# Antibody variants against a bacterial toxin

The target was a bacterial toxin, or possibly one domain of it, and the binder was an antibody Fv.

Target sequence: MITYSWNKEKNLLLKKTRDISFEKIVMHIESGDLIDIIQHLNDKKYVNQKILIIDVNNYVYTVPCVINNNEWFFKTIMPNRQFIKKYLGDKNETR

Starting design: VH: EVQLVQSGAEVKKPGESLKISCKGSGYSSTFGSIGWVRQMPGKGLEWMGIIFPFVGETRYSPSFQGQVTISADKSITTAYLQWSSLKASDTAMYYCARRVRRRGQGESILWGQGTLVTVSS VL: DIVMTQTPLSSPVTLGQPASISCRSSQSLVNFGGRNRLSWLQQRPGQPPRLLIYEASNRASGVPDRFSGSGAGTDFTLKISRVEAEDVGVYYCMQMLYLLITFGGGTKVEIK

Folding the sequences together gives this model.
């Protein structure tokens, strides 16, 4: 249903420098860990780019993505500490 | 805390259009996803689809693809469920729902109060 | 689509006695991290649904300890150790593994 793709050389770089891969992102998406999709911060320059908000073991990663119907092309994977509170809350926060 | 407030009950005739709403409140109502659930009279729950309101990315369950439109207005934190031409079989209770996740507190689902839609001649 | 099958369809129970509800999925609900993405909902008459159990066995906040969930993979069970009058309603299992959720057909618990 959704087809995922990415630049192979970028994926290798991410594995080497950040110990994360696009395959792991796909596994988390398919395990219910896609918590939001938001607009790219520079939406005038990056038209049709969205940002996937992914929960990876209680840490938030952002994945800039070009979405064309059912084709999702991943650009990169970035940890985002500021989004932990926004999307996962504080550790001591009660509901 | 975050609440989901749905629009009021509707009584319609076949062939009419309808748009019902689900408004989030509070800070966290502007992120995450909103799902829509149908419950026909005396029947179980059926997931209709999901929207990520900030960008409008929408996914439909197969039986609802092409049957309804899910949309959102991020400026007022509101999701919508819309029919272009109602059928009597659209008579049901409709709920919106949001999955909410917090570290150390597990996962929860926030439900709207429901919107009863009655479609009859 | 993942098909969720609940049994029984109806569970009339004497007040104070146990109830047991079974849910079977057409596919494993275990995610990458080894967690069972199965939830249980309660719907009291005239009310919206309420989350009881998440990840097969964890009680949601405010849920009495007479409710317990068990099971893994494709077979799951919700138990009510002693049914109270307020437990009357319909119970649904729900897979939360995929973005598009699916529900079981529901089990009506009622006092006989």
């Amino acid at each position: 249903m959704i087809t995922y793709s990415w630049n192979k050389e970028k994926n290798l770089l991410l594995k080497k420098t950040r110990d994360i891969s696009f395959e792991k992102i796909v596994m988390h998406i398919e395990s219910g860990d896609l918590i939001d999709i938001i607009q790219h911060l520079n939406d005038k320059k990056y038209v049709n780019q969205k940002i996937l908000i992914i929960d990876v073991n209680n840490y938030v990663y952002t994945v800039p993505c070009v979405i064309n119907n059912n084709e999702w092309f991943f650009k990169t994977i970035m940890p985002n500490r500021q989004f932990i509170k926004k999307y996962l809350g504080d550790k001591n926060e009660t509901r | 805390e975050v609440q989901l407030v749905q629009s009021g009950a509707e009584v319609k005739k076949p062939g009419e259009s309808l748009k019902i709403s689900c408004k989030g409140s509070g800070y966290s109502s502007t992120f995450g996803s909103i799902g829509w659930v149908r419950q026909m009279p005396g029947k179980g729950l059926e997931w209709m689809g999901i929207i990520f309101p900030f960008v409008g990315e929408t996914r439909y369950s197969p039986s609802f693809q092409g049957q309804v439109t899910i949309s959102a207005d991020k400026s007022i934190t509101t999701a919508y469920l819309q029919w272009s031409s109602l059928k009597a079989s659209d008579t049901a209770m409709y709920y919106c729902a949001r999955r909410v996740r917090r570290r150390g507190q597990g996962e929860s689902i926030l439900w709207g109060q429901g919107t009863l839609v009655t479609v009859s001649s | 689509d993942i098909v969720m099958t609940q049994t029984p369809l109806s569970s009339p129970v004497t007040l104070g006695q146990p109830a047991s509800i079974s849910c079977r999925s057409s596919q494993s609900l275990v995610n990458f991290g080894g967690r069972n993405r199965l939830s249980w909902l309660q719907q009291r008459p005239g009310q919206p649904p309420r989350l009881l159990i998440y990840e097969a066995s964890n009680r949601a906040s405010g849920v009495p300890d007479r409710f317990s969930g068990s099971g893994a993979g494709t077979d799951f069970t919700l138990k009510i150790s002693r049914v109270e009058a307020e437990d009357v309603g319909v119970y649904y299992c729900m897979q939360m593994l995929y973005l598009l959720i699916t529900f079981g057909g529901g089990t009506k618990v009622e006092i006989k």

The site ran from a target helix at M27 to S31, through a loop at G32 to L34, into a strand at I35 to Q39. It also took in target D55, the stretch around N70 and a helix around Y87. At the start, the light chain faced the first helix, CDR-H2 lay against the strand, and CDR-H3 reached target D33, D55 and L88.

Numbering is sequential along each chain and follows no antibody scheme. All structures and binding outcomes here were computational estimates, and none was measured.

## CDR-L1 and CDR-H2

Light F32L was predicted to leave binding about the same, so the starting design remained the running best. The phenylalanine had rested on target M27, and leucine kept that contact while also reaching target H28. An aromatic ring appeared unnecessary here.

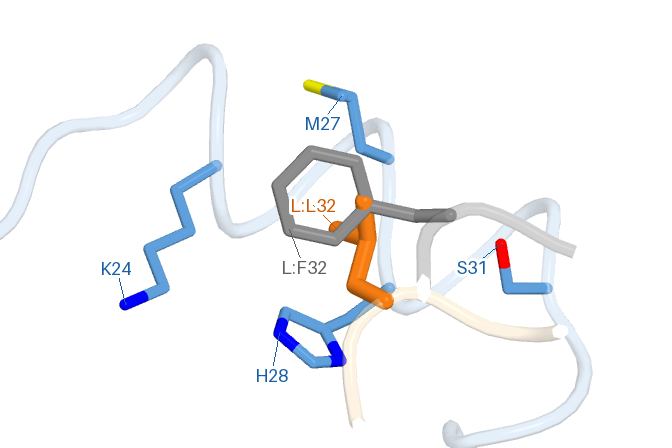
Light F32L is shown with the old side chain in gray, the new one in orange and target K24, M27, H28 and S31 in blue. Only one of the repeated predictions is pictured each time, with dashes for its possible hydrogen bonds; some don't hold up in repeat predictions, and the text doesn't count them.

Heavy F54S was predicted to strengthen binding, and this mutant became the running best. The CDR-H2 phenylalanine had covered target I38 and Q39, whereas serine met only I38. The contacts alone did not explain the gain, although a bulky ring may have fitted poorly at this end of the strand.

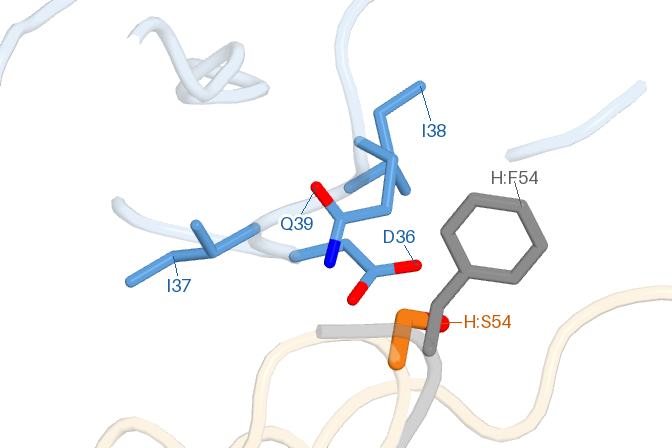
Heavy F54S is shown beside target D36, I37, I38 and Q39.

Light N31I was predicted to weaken binding and was dropped. Asparagine had sat against target S31, but the mutant adopted a different pose, with isoleucine against target N57. A small polar residue may have suited the end of the helix better than a branched hydrophobic one.

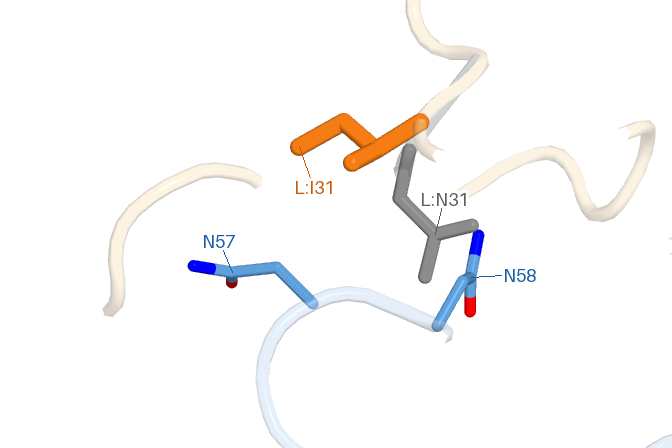
Light N31I is shown with target N57 and N58, the old binder laid onto the new pose.

With heavy F52I, binding was predicted to weaken greatly, and the edit was discarded. The phenylalanine had lain against target L34, D36 and I37, where the loop enters the strand. The mutant could not be placed reliably, so its contacts were unknown. Isoleucine is also hydrophobic, which suggested that the broad, flat shape of the ring mattered.

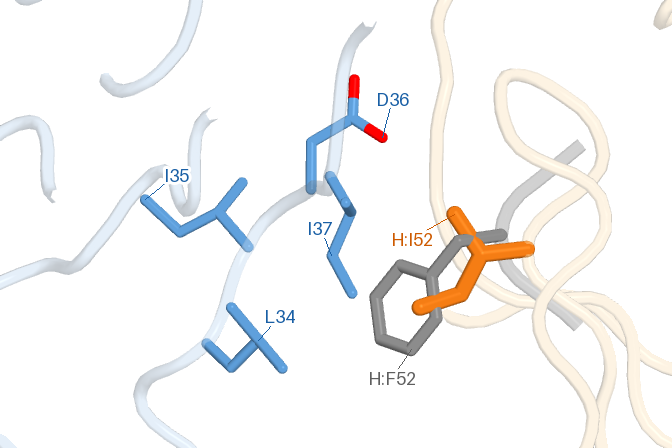
Heavy F52I is shown beside target L34, I35, D36 and I37.

The heavy E57Y edit was predicted to strengthen binding and joined heavy F54S in the running best. Glutamate had placed a charged side chain against target I37 and I67. Tyrosine kept those contacts and added target W72, probably a better match for this hydrophobic patch. The gain came even though heavy R59 and heavy R99 lost hydrogen bonds to the backbone of target N69 and G32, respectively.

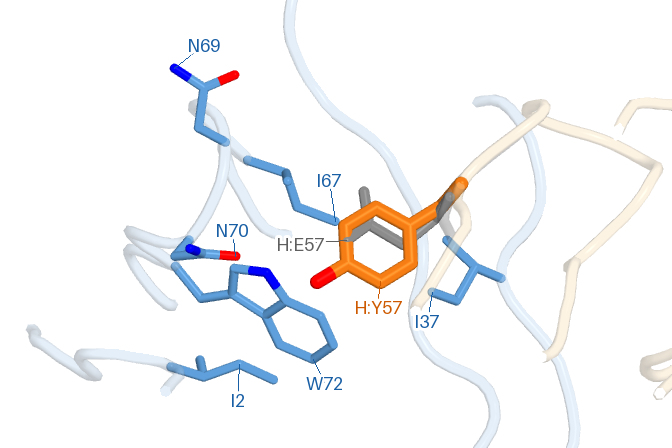
Heavy E57Y is shown among target I2, I37, I67, N69, N70 and W72.

## The light chain beside target M27 to G32

For light M96F, binding was predicted to strengthen, and the edit was carried forward. The CDR-L3 methionine had only grazed target S31 and G32, while phenylalanine settled against G32. Glycine leaves its backbone accessible, which may have given the ring a flat surface to lie on.

Neighboring contacts changed too. Heavy R99 regained its hydrogen bond to target G32, light R37 formed a salt bridge with target D33, and light Y98 made a backbone hydrogen bond with target E30. Meanwhile, heavy R101 left target L88, and light L97 lost its backbone bond to target G32. The benefit may therefore have come partly from rearrangement around the ring.

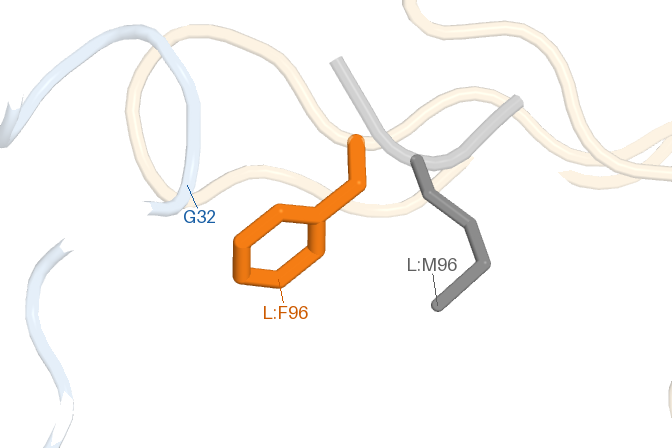
Light M96F is shown beside target G32.

Light F32Y made little difference to predicted binding and was not kept. Either ring lay against target M27, and the added hydroxyl found no evident partner. Together with the leucine mutant, this suggested that several sizable side chains could cover the methionine.

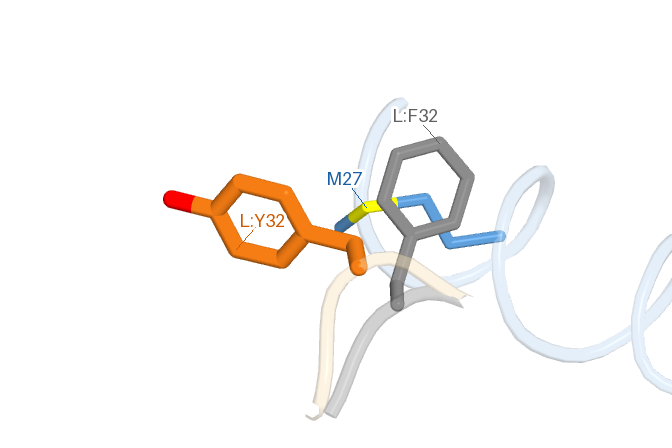
Light F32Y is shown beside target M27.

## CDR-H3, CDR-H1 and CDR-L1

Heavy R101S was predicted to weaken binding, so the arginine stayed. From CDR-H3 it had formed salt bridges with target D33 and D55 and a hydrogen bond to the backbone of target G32. Serine merely brushed target Y87 and L88. A short, neutral side chain probably lacked both the reach and the charge for this acidic patch.

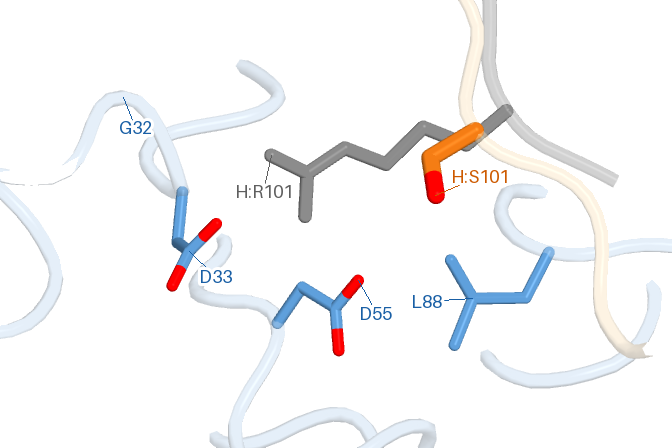
Heavy R101S is shown with target G32, D33, D55 and L88.

Predicted binding held roughly steady with heavy R99G, and the running best was unchanged. Glycine lost the arginine's hydrogen bond to the backbone of target G32, and the salt bridge from light R37 to target D33 also disappeared. Both interactions seemed dispensable, so arginines in the same loop could differ in importance.

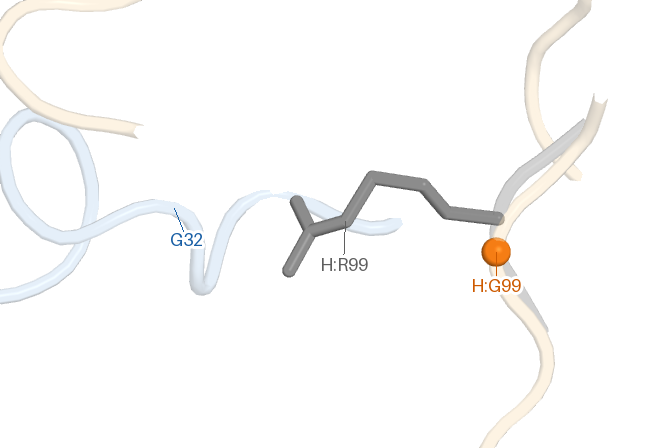
Heavy R99G is shown beside target G32.

Heavy T30V was predicted neither to strengthen nor to weaken binding appreciably, and it was set aside. The CDR-H1 threonine had leaned on target K86 and Y87. Valine, similar in size but lacking the hydroxyl, made only glancing contact with those residues and target D36. Close contact here appeared to contribute little.

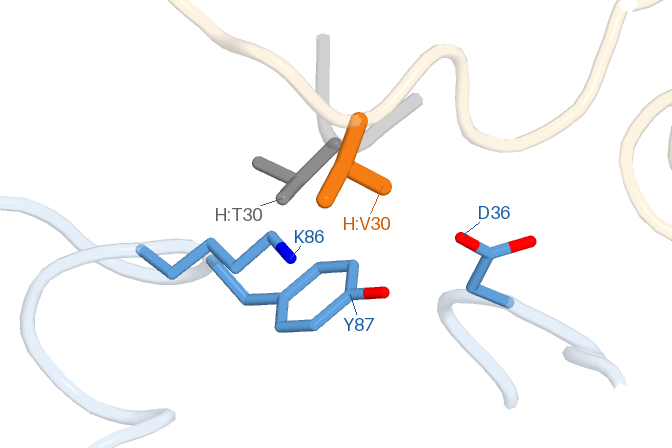
Heavy T30V is shown with target D36, K86 and Y87.

The light R35Y edit was predicted to weaken binding and was rejected. This CDR-L1 arginine had formed a salt bridge with target D33, whereas tyrosine found no consistent partner. Losing a positive charge beside the aspartate was the likely cost.

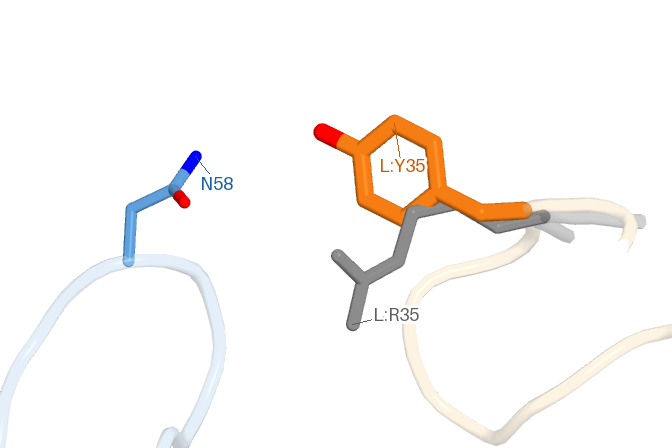
Light R35Y is shown with target N58, the old binder laid onto the new pose.

## The CDR3 loops and CDR-H1

Light Y98R left predicted binding essentially level and was not adopted. The backbone hydrogen bond with target E30 survived, and a salt bridge replaced the tyrosine's packing against that glutamate. The new charge pair brought no clear benefit, perhaps because charged groups must give up favorable contacts with water in order to pair.

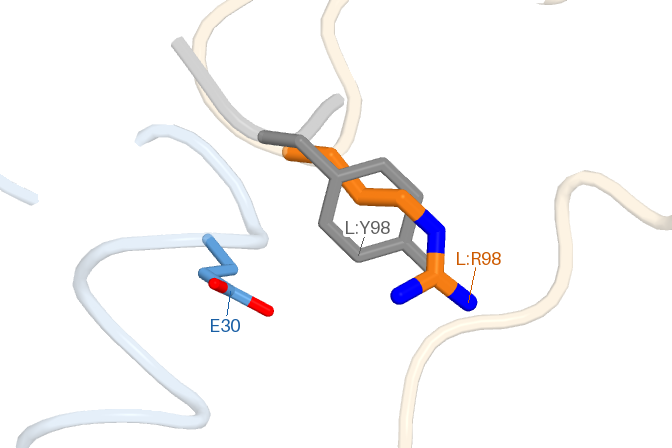
Light Y98R is shown beside target E30.

Heavy R101Y was predicted to weaken binding sharply and was discarded. As with serine, the salt bridges to target D33 and D55 and the hydrogen bond to target G32 were gone. Tyrosine only skimmed target N58, Y87 and L88. Elsewhere, heavy F31 replaced heavy T30 against target K86, and light L99 lost target I29. Bulk apparently could not substitute for charge, and a rigid ring may have been harder to accommodate than serine.

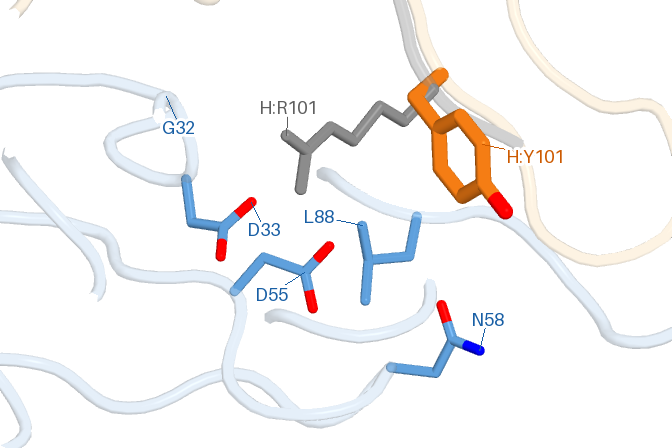
Heavy R101Y is shown with target G32, D33, D55, N58 and L88.

No clear change in binding was predicted for heavy T30E, so threonine was retained. Glutamate gave up the contacts with target K86 and Y87 without forming lasting new ones, and light L99 moved from target I29 to W72. Like the valine mutant, this pointed to a permissive position.

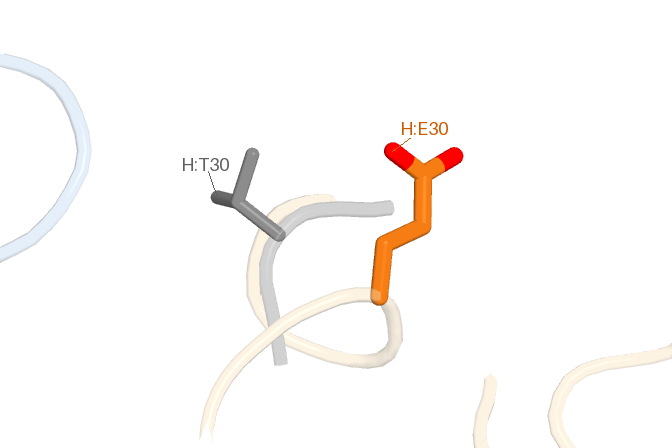
Heavy T30E is shown with the old binder laid onto the new pose and no target residue close enough to draw.

Light Y98P was predicted to have little effect on binding and was not carried forward. Proline lay against target I29 and E30, but the backbone hydrogen bond to E30 was lost, consistent with proline having no amide hydrogen. Light R37 also lost its salt bridge to target D33, and light L99 shifted from target I29 to W72. Neither the tyrosine ring nor its backbone bond seemed essential.

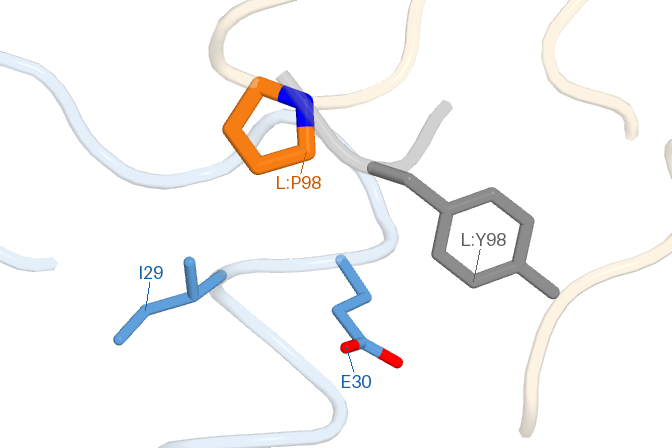
Light Y98P is shown with target I29 and E30, the old binder laid onto the new pose.

## CDR-H2 along the target strand

Heavy F52L was predicted to weaken binding severely, and phenylalanine stayed. Leucine left target L34, D36 and I37 for W72 as the pose shifted. Heavy S54 and V55 both lost target I38, heavy V55 picked up target I67, and heavy Y57 reached target I2 and N70. Since isoleucine had also fared badly, the ring probably helped hold CDR-H2 in position along the strand.

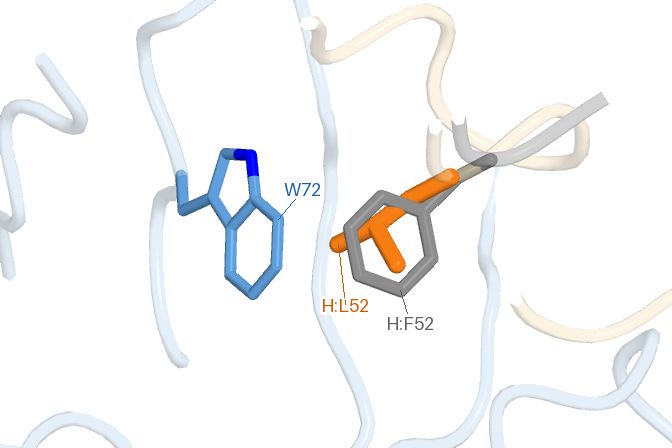
Heavy F52L is shown with target W72, the old binder laid onto the new pose.

With heavy V55S, predicted binding was much the same, and the running best stood. Valine had contacted target I37, I38, Q39 and K50. Serine kept all but Q39 and hydrogen-bonded to the backbone of target I37 through both its hydroxyl and its own backbone. Heavy Y57 lost a hydrogen bond to the backbone of target N69, so gains and losses may have canceled out.

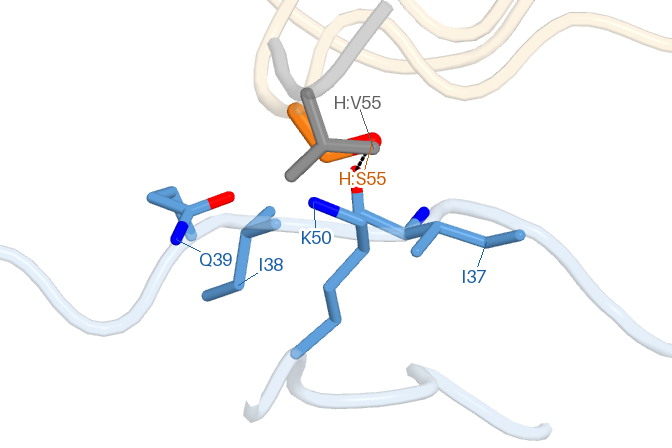
Heavy V55S is shown with target I37, I38, Q39 and K50.

## The whole interface

The best design overall carried heavy F54S, heavy E57Y and light M96F. Together, these edits were predicted to strengthen binding greatly relative to the start, and the interface was modeled with confidence.

Final design: VH: EVQLVQSGAEVKKPGESLKISCKGSGYSSTFGSIGWVRQMPGKGLEWMGIIFPSVGYTRYSPSFQGQVTISADKSITTAYLQWSSLKASDTAMYYCARRVRRRGQGESILWGQGTLVTVSS VL: DIVMTQTPLSSPVTLGQPASISCRSSQSLVNFGGRNRLSWLQQRPGQPPRLLIYEASNRASGVPDRFSGSGAGTDFTLKISRVEAEDVGVYYCMQFLYLLITFGGGTKVEIK

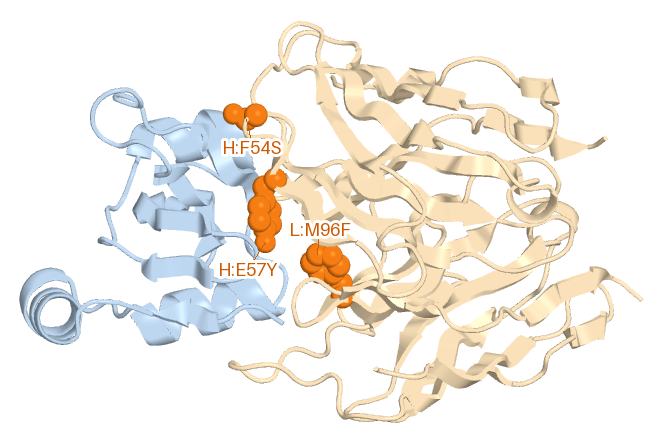
The final complex is shown with the target in pale blue, the binder in pale orange and the side chains that differ from the start as orange spheres.

Along the target strand, the predictions favored phenylalanine at heavy 52, a small serine over a ring at heavy 54, and tyrosine over glutamate at heavy 57, facing target I37, I67 and W72. Around the target loop, they favored arginine at heavy 101 for target D33 and D55, arginine at light 35 for target D33, and phenylalanine at light 96 against target G32. Polar asparagine was preferred to isoleucine at light 31, beside target S31.

Heavy 30, 55 and 99 and light 32 and 98 tolerated the replacements tried, and an added hydrogen bond or salt bridge there brought no clear predicted gain. The changes to avoid, according to the predictions, were aliphatic substitutes for heavy F52, neutral replacements for heavy R101 or light R35, and a branched hydrophobic residue at light 31.